# Designing a binder for phosphoribosyl-ATP pyrophosphatase

The target is phosphoribosyl-ATP pyrophosphatase from *Haloarcula marismortui*.

Target sequence: MSDDTGDVIDELFAVIEDRKANLPEDSYTASLFTHEKGENAVLEKLGEETTELILAAKDDDTEELAHESADIVYHLLVLLSMKEMDIDDLRAELAKRR

Starting binder: SAAENEARGRRLVRILARILEQLDKGPESEGERQLLKALYYYNKAGLEQLLKDKGEDVPDEVKARFKAALKKEKKVMSQ

Computed backbone of the complex, before any changes:
């Protein structure tokens, strides 16, 4: 039994790290790591996705809200990877809030 | 890439239109009104910069929708 079976966040971060390392063609994730804007591409996406999250909440559109929440989490993990951080750094901060 | 720039342009103009709809409906508080205005101008600046840097990648349809948003902005922001 793998410790990863119930933790999709760890699995997603591992995929992001793999795309960073291998840079496969036709990968959206890989394109973020090679983007001409550098990390600003991700920062801009976070701003746009946050706006869409707020609008989804105001519209009570729970399907869109889930979608935008996932996009934010995804781009947040990409940013952590760009900053050479580990998912455990995020986990430690979250643990402080319990 | 040109496809990424097109997709971003479509997203940004949709965001602007949705914010203007919320402002036109009348926010529930002044705080909400100011938040929506801030988000509008933040995303408007993003679209303006995209058009300046990569305007050739942005479809005419998106540019027309932005022009429509600017007209509605003038009406909505004067309230």
């Amino acid at each position: 039994m793998s410790d990863d079976t119930g933790d999709v966040i760890d699995e997603l971060f591992a995929v992001i790290e793999d795309r960073k390392a291998n840079l496969p063609e036709d990968s959206y994730t890989a394109s973020l790591f090679t983007h001409e804007k550098g990390e600003n591409a991700v920062l801009e996406k976070l701003g746009e996705e946050t706006t869409e999250l707020i609008l989804a909440a105001k519209d009570d559109d729970t399907e869109e809200l889930a979608h935008e929440s996932a996009d934010i989490v995804y781009h947040l993990l990409v940013l952590l990877s760009m900053k050479e951080m580990d998912i455990d750094d995020l986990r430690a901060e979250l643990a402080k809030r319990r | 890439s040109a496809a990424e720039n097109e997709a971003r342009g479509r997203r940004l103009v949709r965001i602007l239109a949705r914010i203007l709809e919320q402002l036109d409906k009348g926010p529930e508080s002044e705080g909400e009104r100011q938040l929506l205005k801030a988000l509008y101008y933040y995303n408007k600046a993003g679209l303006e910069q995209l058009l300046k840097d990569k305007g050739e990648d942005v479809p005419d349809e998106v540019k027309a929708r932005f022009k429509a948003a600017l007209k509605k902005e003038k009406k909505v922001m004067s309230q």

Every structure and every verdict on binding below is a computed prediction; nothing here was measured in an assay.

## The first turns of helix 1 and the target's glutamates

Problem. In the starting design, the binder's R8 sits on helix 1, forming salt bridges with the target's E44 and E48 while lying close to the like-charged K37. Does binding survive R8K intact?

Solution. Yes, intact, by prediction: the two rank about the same, and the running best keeps R8. K8 holds the salt bridge with E44 but loses E48, while the binder's R11 and R18 each pick up a salt bridge with E52. Probably the preserved positive charge is what matters.

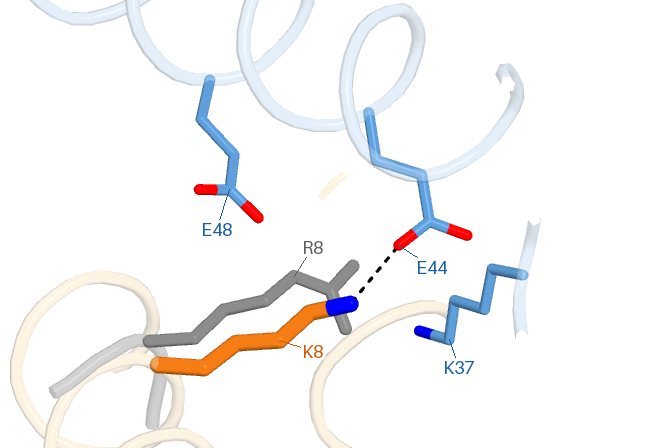
Close-up of R8K with the target's K37, E44 and E48; the old side chain is gray, the new one orange and the target blue. In every panel, a dashed line is a polar contact in that particular model; the text goes by what most predictions agree on, which may be fewer bonds.

Problem. One turn along helix 1, R11 pairs with the target's E48 and packs against E52, with K45 nearby. Does the R11E variant represent an improvement in predicted binding to the target?

Solution. No, a regression is predicted, and R11 stays. The model finds no placement of this variant that can be trusted, so there are no new contacts to read. A likely reason is repulsion: E11 would bring negative charge to E48 and E52, and nearby K45 doesn't seem to make up for it.

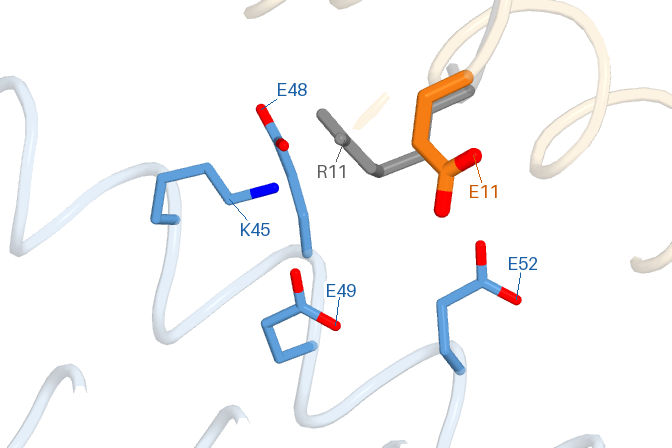
R11E beside the target's K45, E48, E49 and E52.

Problem. Now reverse the charge at R8, the residue that pairs with the target's E44 and E48. I would be grateful to learn whether the R8E variant is expected to keep, gain or lose binding to the target.

Solution. It is likely to lose binding, so R8 remains. Again the predicted complex is too uncertain to yield contacts. Set beside R8K, which holds its ground, this step suggests that position 8 needs a positive charge near those glutamates.

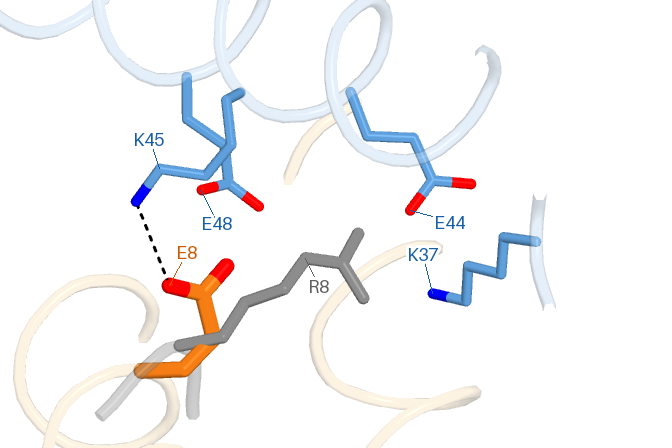
R8E near the target's K37, E44, K45 and E48.

Problem. L12, also on helix 1, rests against the target's E48. With respect to the target, is the L12Y variant predicted to bind more tightly than the running best?

Solution. No; predicted binding is weaker, and L12 is kept. No reliable pose emerges, so the contacts can't tell us why. Tyrosine is bulkier and more polar than leucine, and may simply be too large here.

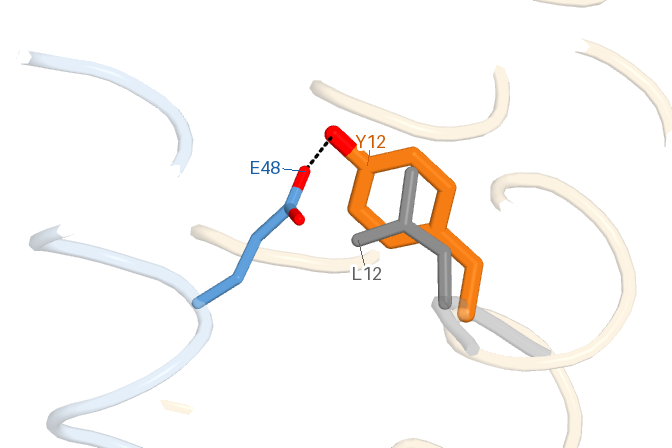
L12Y against the target's E48.

Problem. Two mutations arrive together. R11 makes its salt bridge with the target's E48 and packs on E52; L39, on helix 2, packs on T51 and I54. If you tried R11F/L39M in the binder, what outcome for binding would you anticipate?

Solution. A decline, according to the prediction, and neither mutation is carried forward. The model can't place this variant with confidence, and the pair can't be separated. Losing the positive charge at position 11 may contribute, but L39M could matter too.

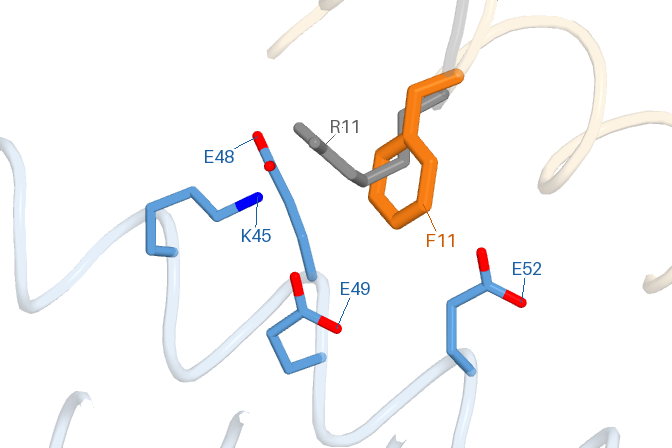
The R11F site in the R11F/L39M variant, with the target's K45, E48, E49 and E52.

## Further along helix 1, with helix 2 alongside

Problem. I19 packs on the target's L55. Q22 packs on K58 and hydrogen-bonds to D59. Any predicted binding penalty from I19L/Q22H?

Solution. None; it's a predicted bonus, and both mutations enter the running best. L19 now reaches T51 as well as L55, while H22 keeps both of the old contacts. Elsewhere, R11 trades its salt bridge with E48 for one with E52. Leucine's added contact may help, but the two mutations were never tested apart, so neither earns the credit alone.

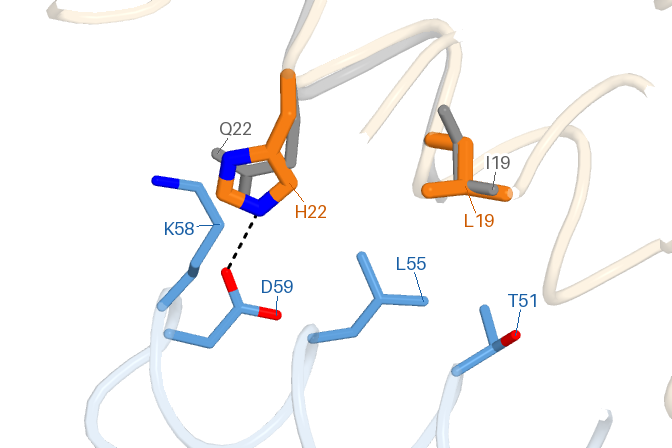
I19L and Q22H with the target's T51, L55, K58 and D59.

Problem. On helix 2, Y42 lies against the target's G47. Does predicted binding survive Y42H intact?

Solution. No, it weakens, and Y42 stays. H42 makes no lasting contact with the target, and neighboring N43 stops packing on T51, although R11 regains E48. Histidine's smaller, more polar ring probably offers less surface to pack.

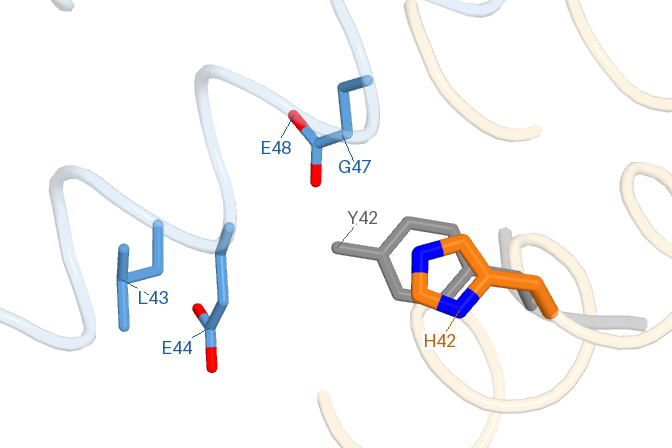
Y42H near the target's L43, E44, G47 and E48.

Problem. R18 combines two roles: it packs on the target's L55 and forms salt bridges with D59 and E64. Does the R18Y variant represent an improvement in predicted binding to the target?

Solution. No, a regression, and a large one; R18 stays. The variant has no dependable predicted pose. Tyrosine can pack but carries no positive charge, so the acids D59 and E64 probably lose their partner.

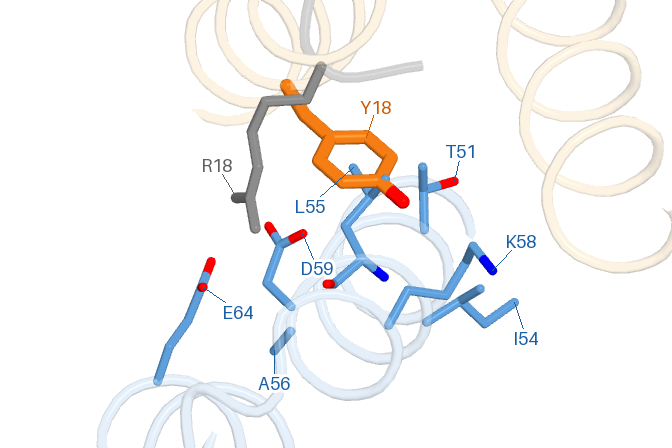
R18Y laid onto the earlier design's pose, with the target's T51, I54, L55, A56, K58, D59 and E64.

Problem. H22, now part of the running best, packs on the target's K58 and hydrogen-bonds to D59. I would be grateful to learn whether the H22D variant is expected to keep, gain or lose binding to the target.

Solution. It is likely to lose binding, so H22 is retained. D22 does form a salt bridge with K58, but the bond to D59 goes. I15 and L19 also let go of T51, and R18 loses E64. Placing an acid beside the acidic D59 may cost more than the pairing with K58 returns.

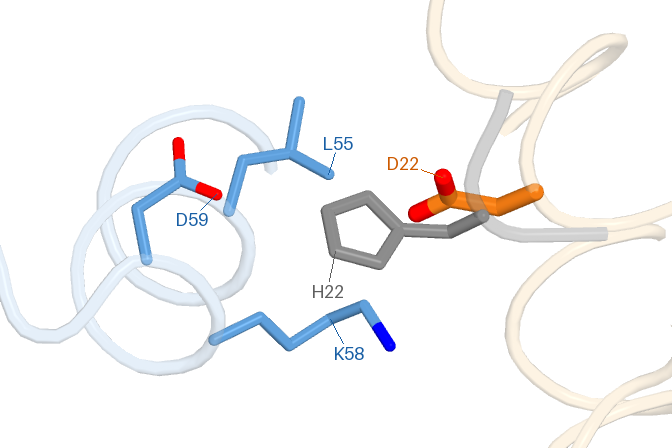
H22D with the target's L55, K58 and D59.

Problem. I15 packs on the target's T51 and E52 from the middle of helix 1. With respect to the target, is the I15P variant predicted to bind more tightly than the running best?

Solution. No; predicted binding is far weaker, and I15 stays. There is no trustworthy complex to inspect. Proline commonly disrupts a helix when placed inside one, so the damage may extend well beyond this side chain.

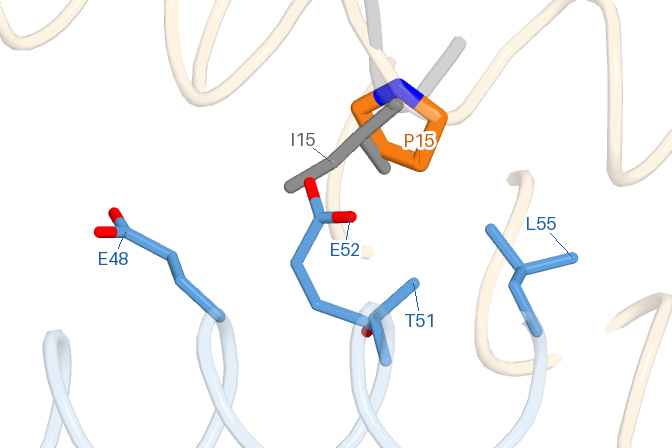
I15P near the target's T51, E52, E48 and L55.

## Around T51 and K58

Problem. N43, on helix 2, packs on the target's T51 and hydrogen-bonds to it. If you tried N43H in the binder, what outcome for binding would you anticipate?

Solution. An improvement, by prediction, and H43 is carried forward. It keeps both contacts with T51 and adds packing on E48. R11 also packs on E48 and regains its salt bridge there, though I15 loses T51 and Y42 loses G47. Histidine's larger, aromatic ring probably covers more of the target while staying polar enough to hydrogen-bond.

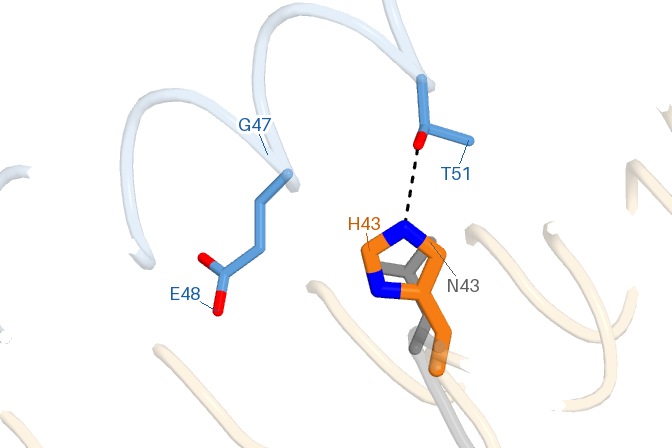
N43H with the target's G47, E48 and T51.

Problem. Return to H22, between the target's K58, which it packs on, and D59, its hydrogen-bonding partner. Any predicted binding penalty from H22Y?

Solution. Yes, a penalty, and H22 stays. Yet Y22 keeps both contacts and adds packing on L55 and D59. The contacts don't explain this result: a longer list of them need not mean better predicted binding.

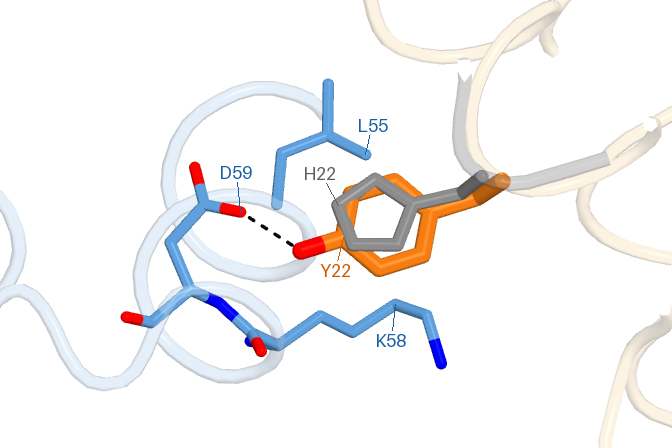
H22Y beside the target's L55, K58 and D59.

Problem. L19 packs on the target's T51 and L55. Does predicted binding survive L19F intact?

Solution. No, it weakens greatly, and L19 is kept. The model offers no pose worth interpreting. Both side chains are greasy, so size is the likelier trouble: the larger phenylalanine ring may not fit.

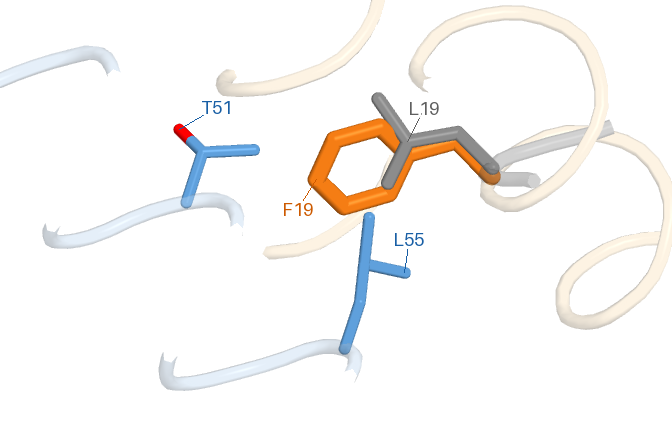
L19F with the target's T51 and L55.

## The outer contacts

Problem. K54, on helix 2, has only a faint contact with the target's E36 in the running best. Does the K54H variant represent an improvement in predicted binding to the target?

Solution. No; predicted binding is neither better nor worse, and K54 stays. H54 has no steady contact with the target. There was probably little here to lose.

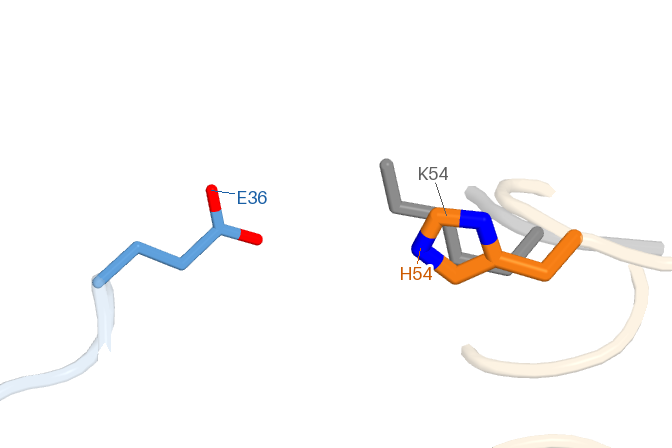
K54H near the target's E36.

Problem. E4, near the start of helix 1, hydrogen-bonds to the target's H35. I would be grateful to learn whether the E4D variant is expected to keep, gain or lose binding to the target.

Solution. It is likely to keep it, and the running best retains E4. The shorter D4 carries the same charge but makes no steady contact, so the bond to H35 seems to contribute little.

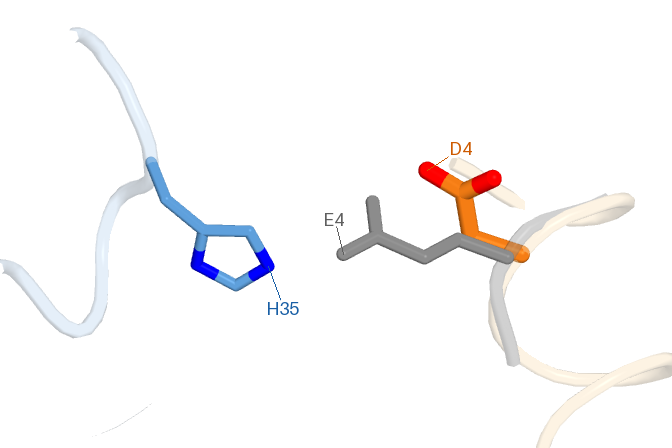
E4D with the target's H35.

## The core of helix 1 and the neighboring K58

Problem. R18 still packs on the target's L55 and bridges to D59 and E64. With respect to the target, is the R18W variant predicted to bind more tightly than the running best?

Solution. No; predicted binding is weaker, and R18 stays. W18 packs on E52, L55 and A56 and hydrogen-bonds to D59. R14 even gains a salt bridge with E64, while I15 adds T51 and H22 adds L55. As with R18Y, the missing positive charge is the likely cost.

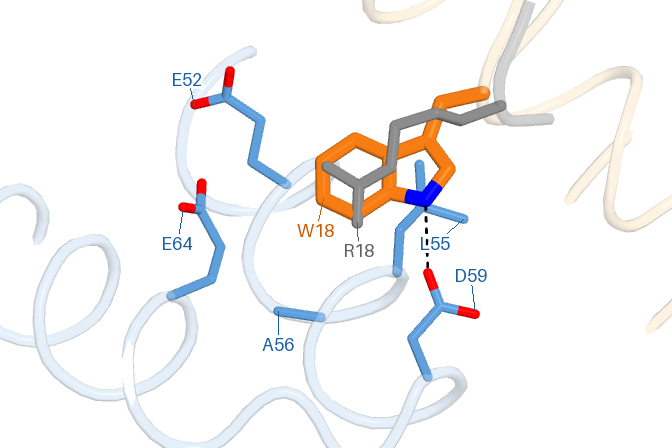
R18W among the target's E52, L55, A56, D59 and E64.

Problem. R11 now forms salt bridges with the target's E48 and E52 and packs on both, close to K45. If you tried R11H in the binder, what outcome for binding would you anticipate?

Solution. A decline is predicted, so R11 stays. H11 hydrogen-bonds to both glutamates but packs only on E52, while H22 gains L55. Histidine is smaller than arginine and often uncharged, which probably makes it a poorer match for two acids.

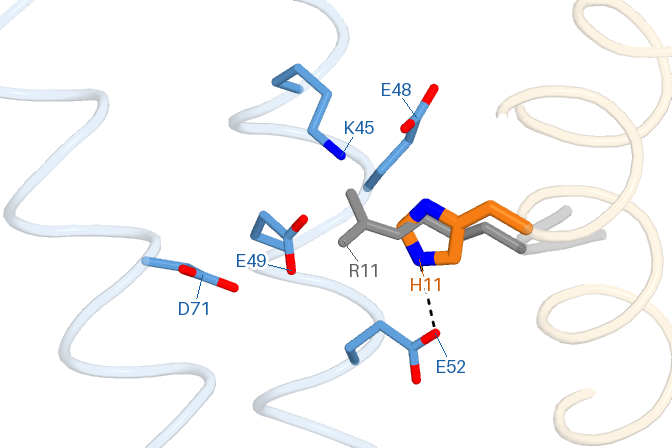
R11H near the target's K45, E48, E49, E52 and D71.

Problem. L36, on helix 2, packs on the target's K58. Any predicted binding penalty from L36F?

Solution. None; it's a predicted bonus, and F36 joins the running best. It keeps K58 and also packs on I54, while the binder's E28 gains a salt bridge with K58. The larger aromatic side chain probably covers more of the surface.

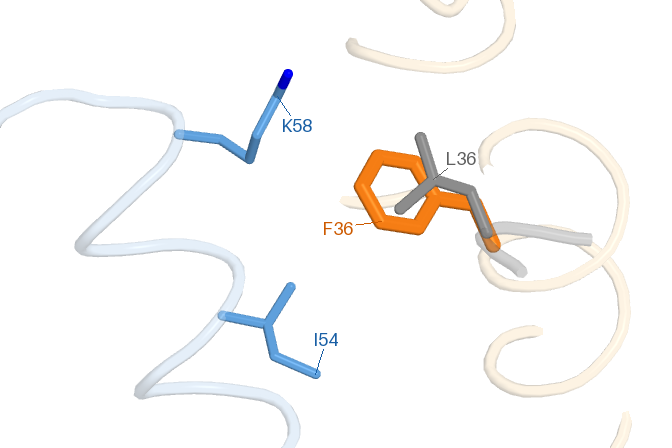
L36F with the target's I54 and K58.

Problem. Two mutations come together again. I15 packs on the target's E48 and E52; R18 packs on L55 and bridges to D59 and E64. Does predicted binding survive I15K/R18G intact?

Solution. No, it weakens greatly, and neither is carried forward. K15 packs on T51, E52 and L55 and bridges to E52, but G18 keeps only a trace of contact with L55. R8 loses E44, and R11 no longer packs on E48. Losing R18's charge and bulk may well hurt, though the pair can't be untangled.

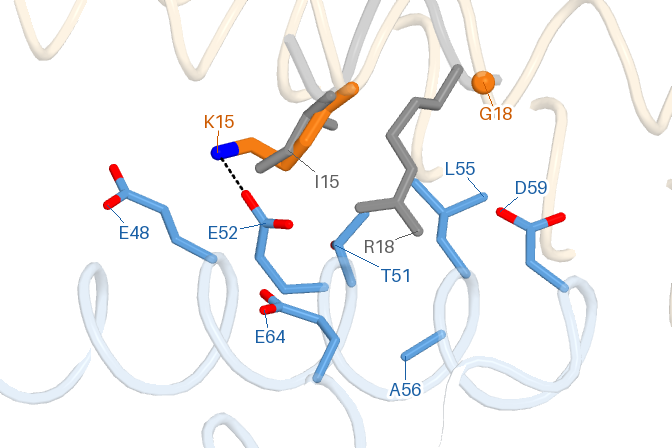
I15K and R18G with the target's E48, T51, E52, L55, A56, D59 and E64.

## The overall best

The best design carries I19L, Q22H, N43H and L36F, and is predicted to bind far better than the start.

Final binder: SAAENEARGRRLVRILARLLEHLDKGPESEGERQLFKALYYYHKAGLEQLLKDKGEDVPDEVKARFKAALKKEKKVMSQ

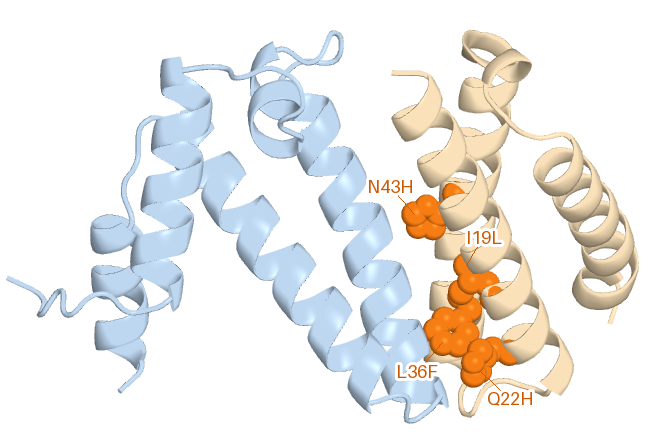
The whole final complex, with the target pale blue, the binder pale orange and the side chains that differ from the start shown as orange spheres.

## What this target wants from a binder

The predictions favor a helix 1 that sets positive charge against the target's acids. Arginine does best at 11, facing E48 and E52, and at 18, facing D59 and E64. Position 8 accepts arginine or lysine, but not glutamate. R14 also bridges to E52 in the final model, though it was never varied.

Between those charges, the predictions favor fitted greasy side chains: leucine at 12 and 19, where larger rings fare worse, and isoleucine at 15, where proline fares far worse. Histidine at 22 outranks aspartate and tyrosine, but its gain over glutamine came together with I19L.

On helix 2, aromatic side chains are favored at the positions tested singly: tyrosine at 42, histidine at 43 and phenylalanine at 36. Positions 4 and 54 matter little in the changes tried.

What to avoid, then, is acid facing the glutamates or D59, loss of arginine at 11 or 18, and extra bulk at 12 or 19. Nor should new contacts be trusted on their own, since H22Y and R18W both gained some and still ranked worse.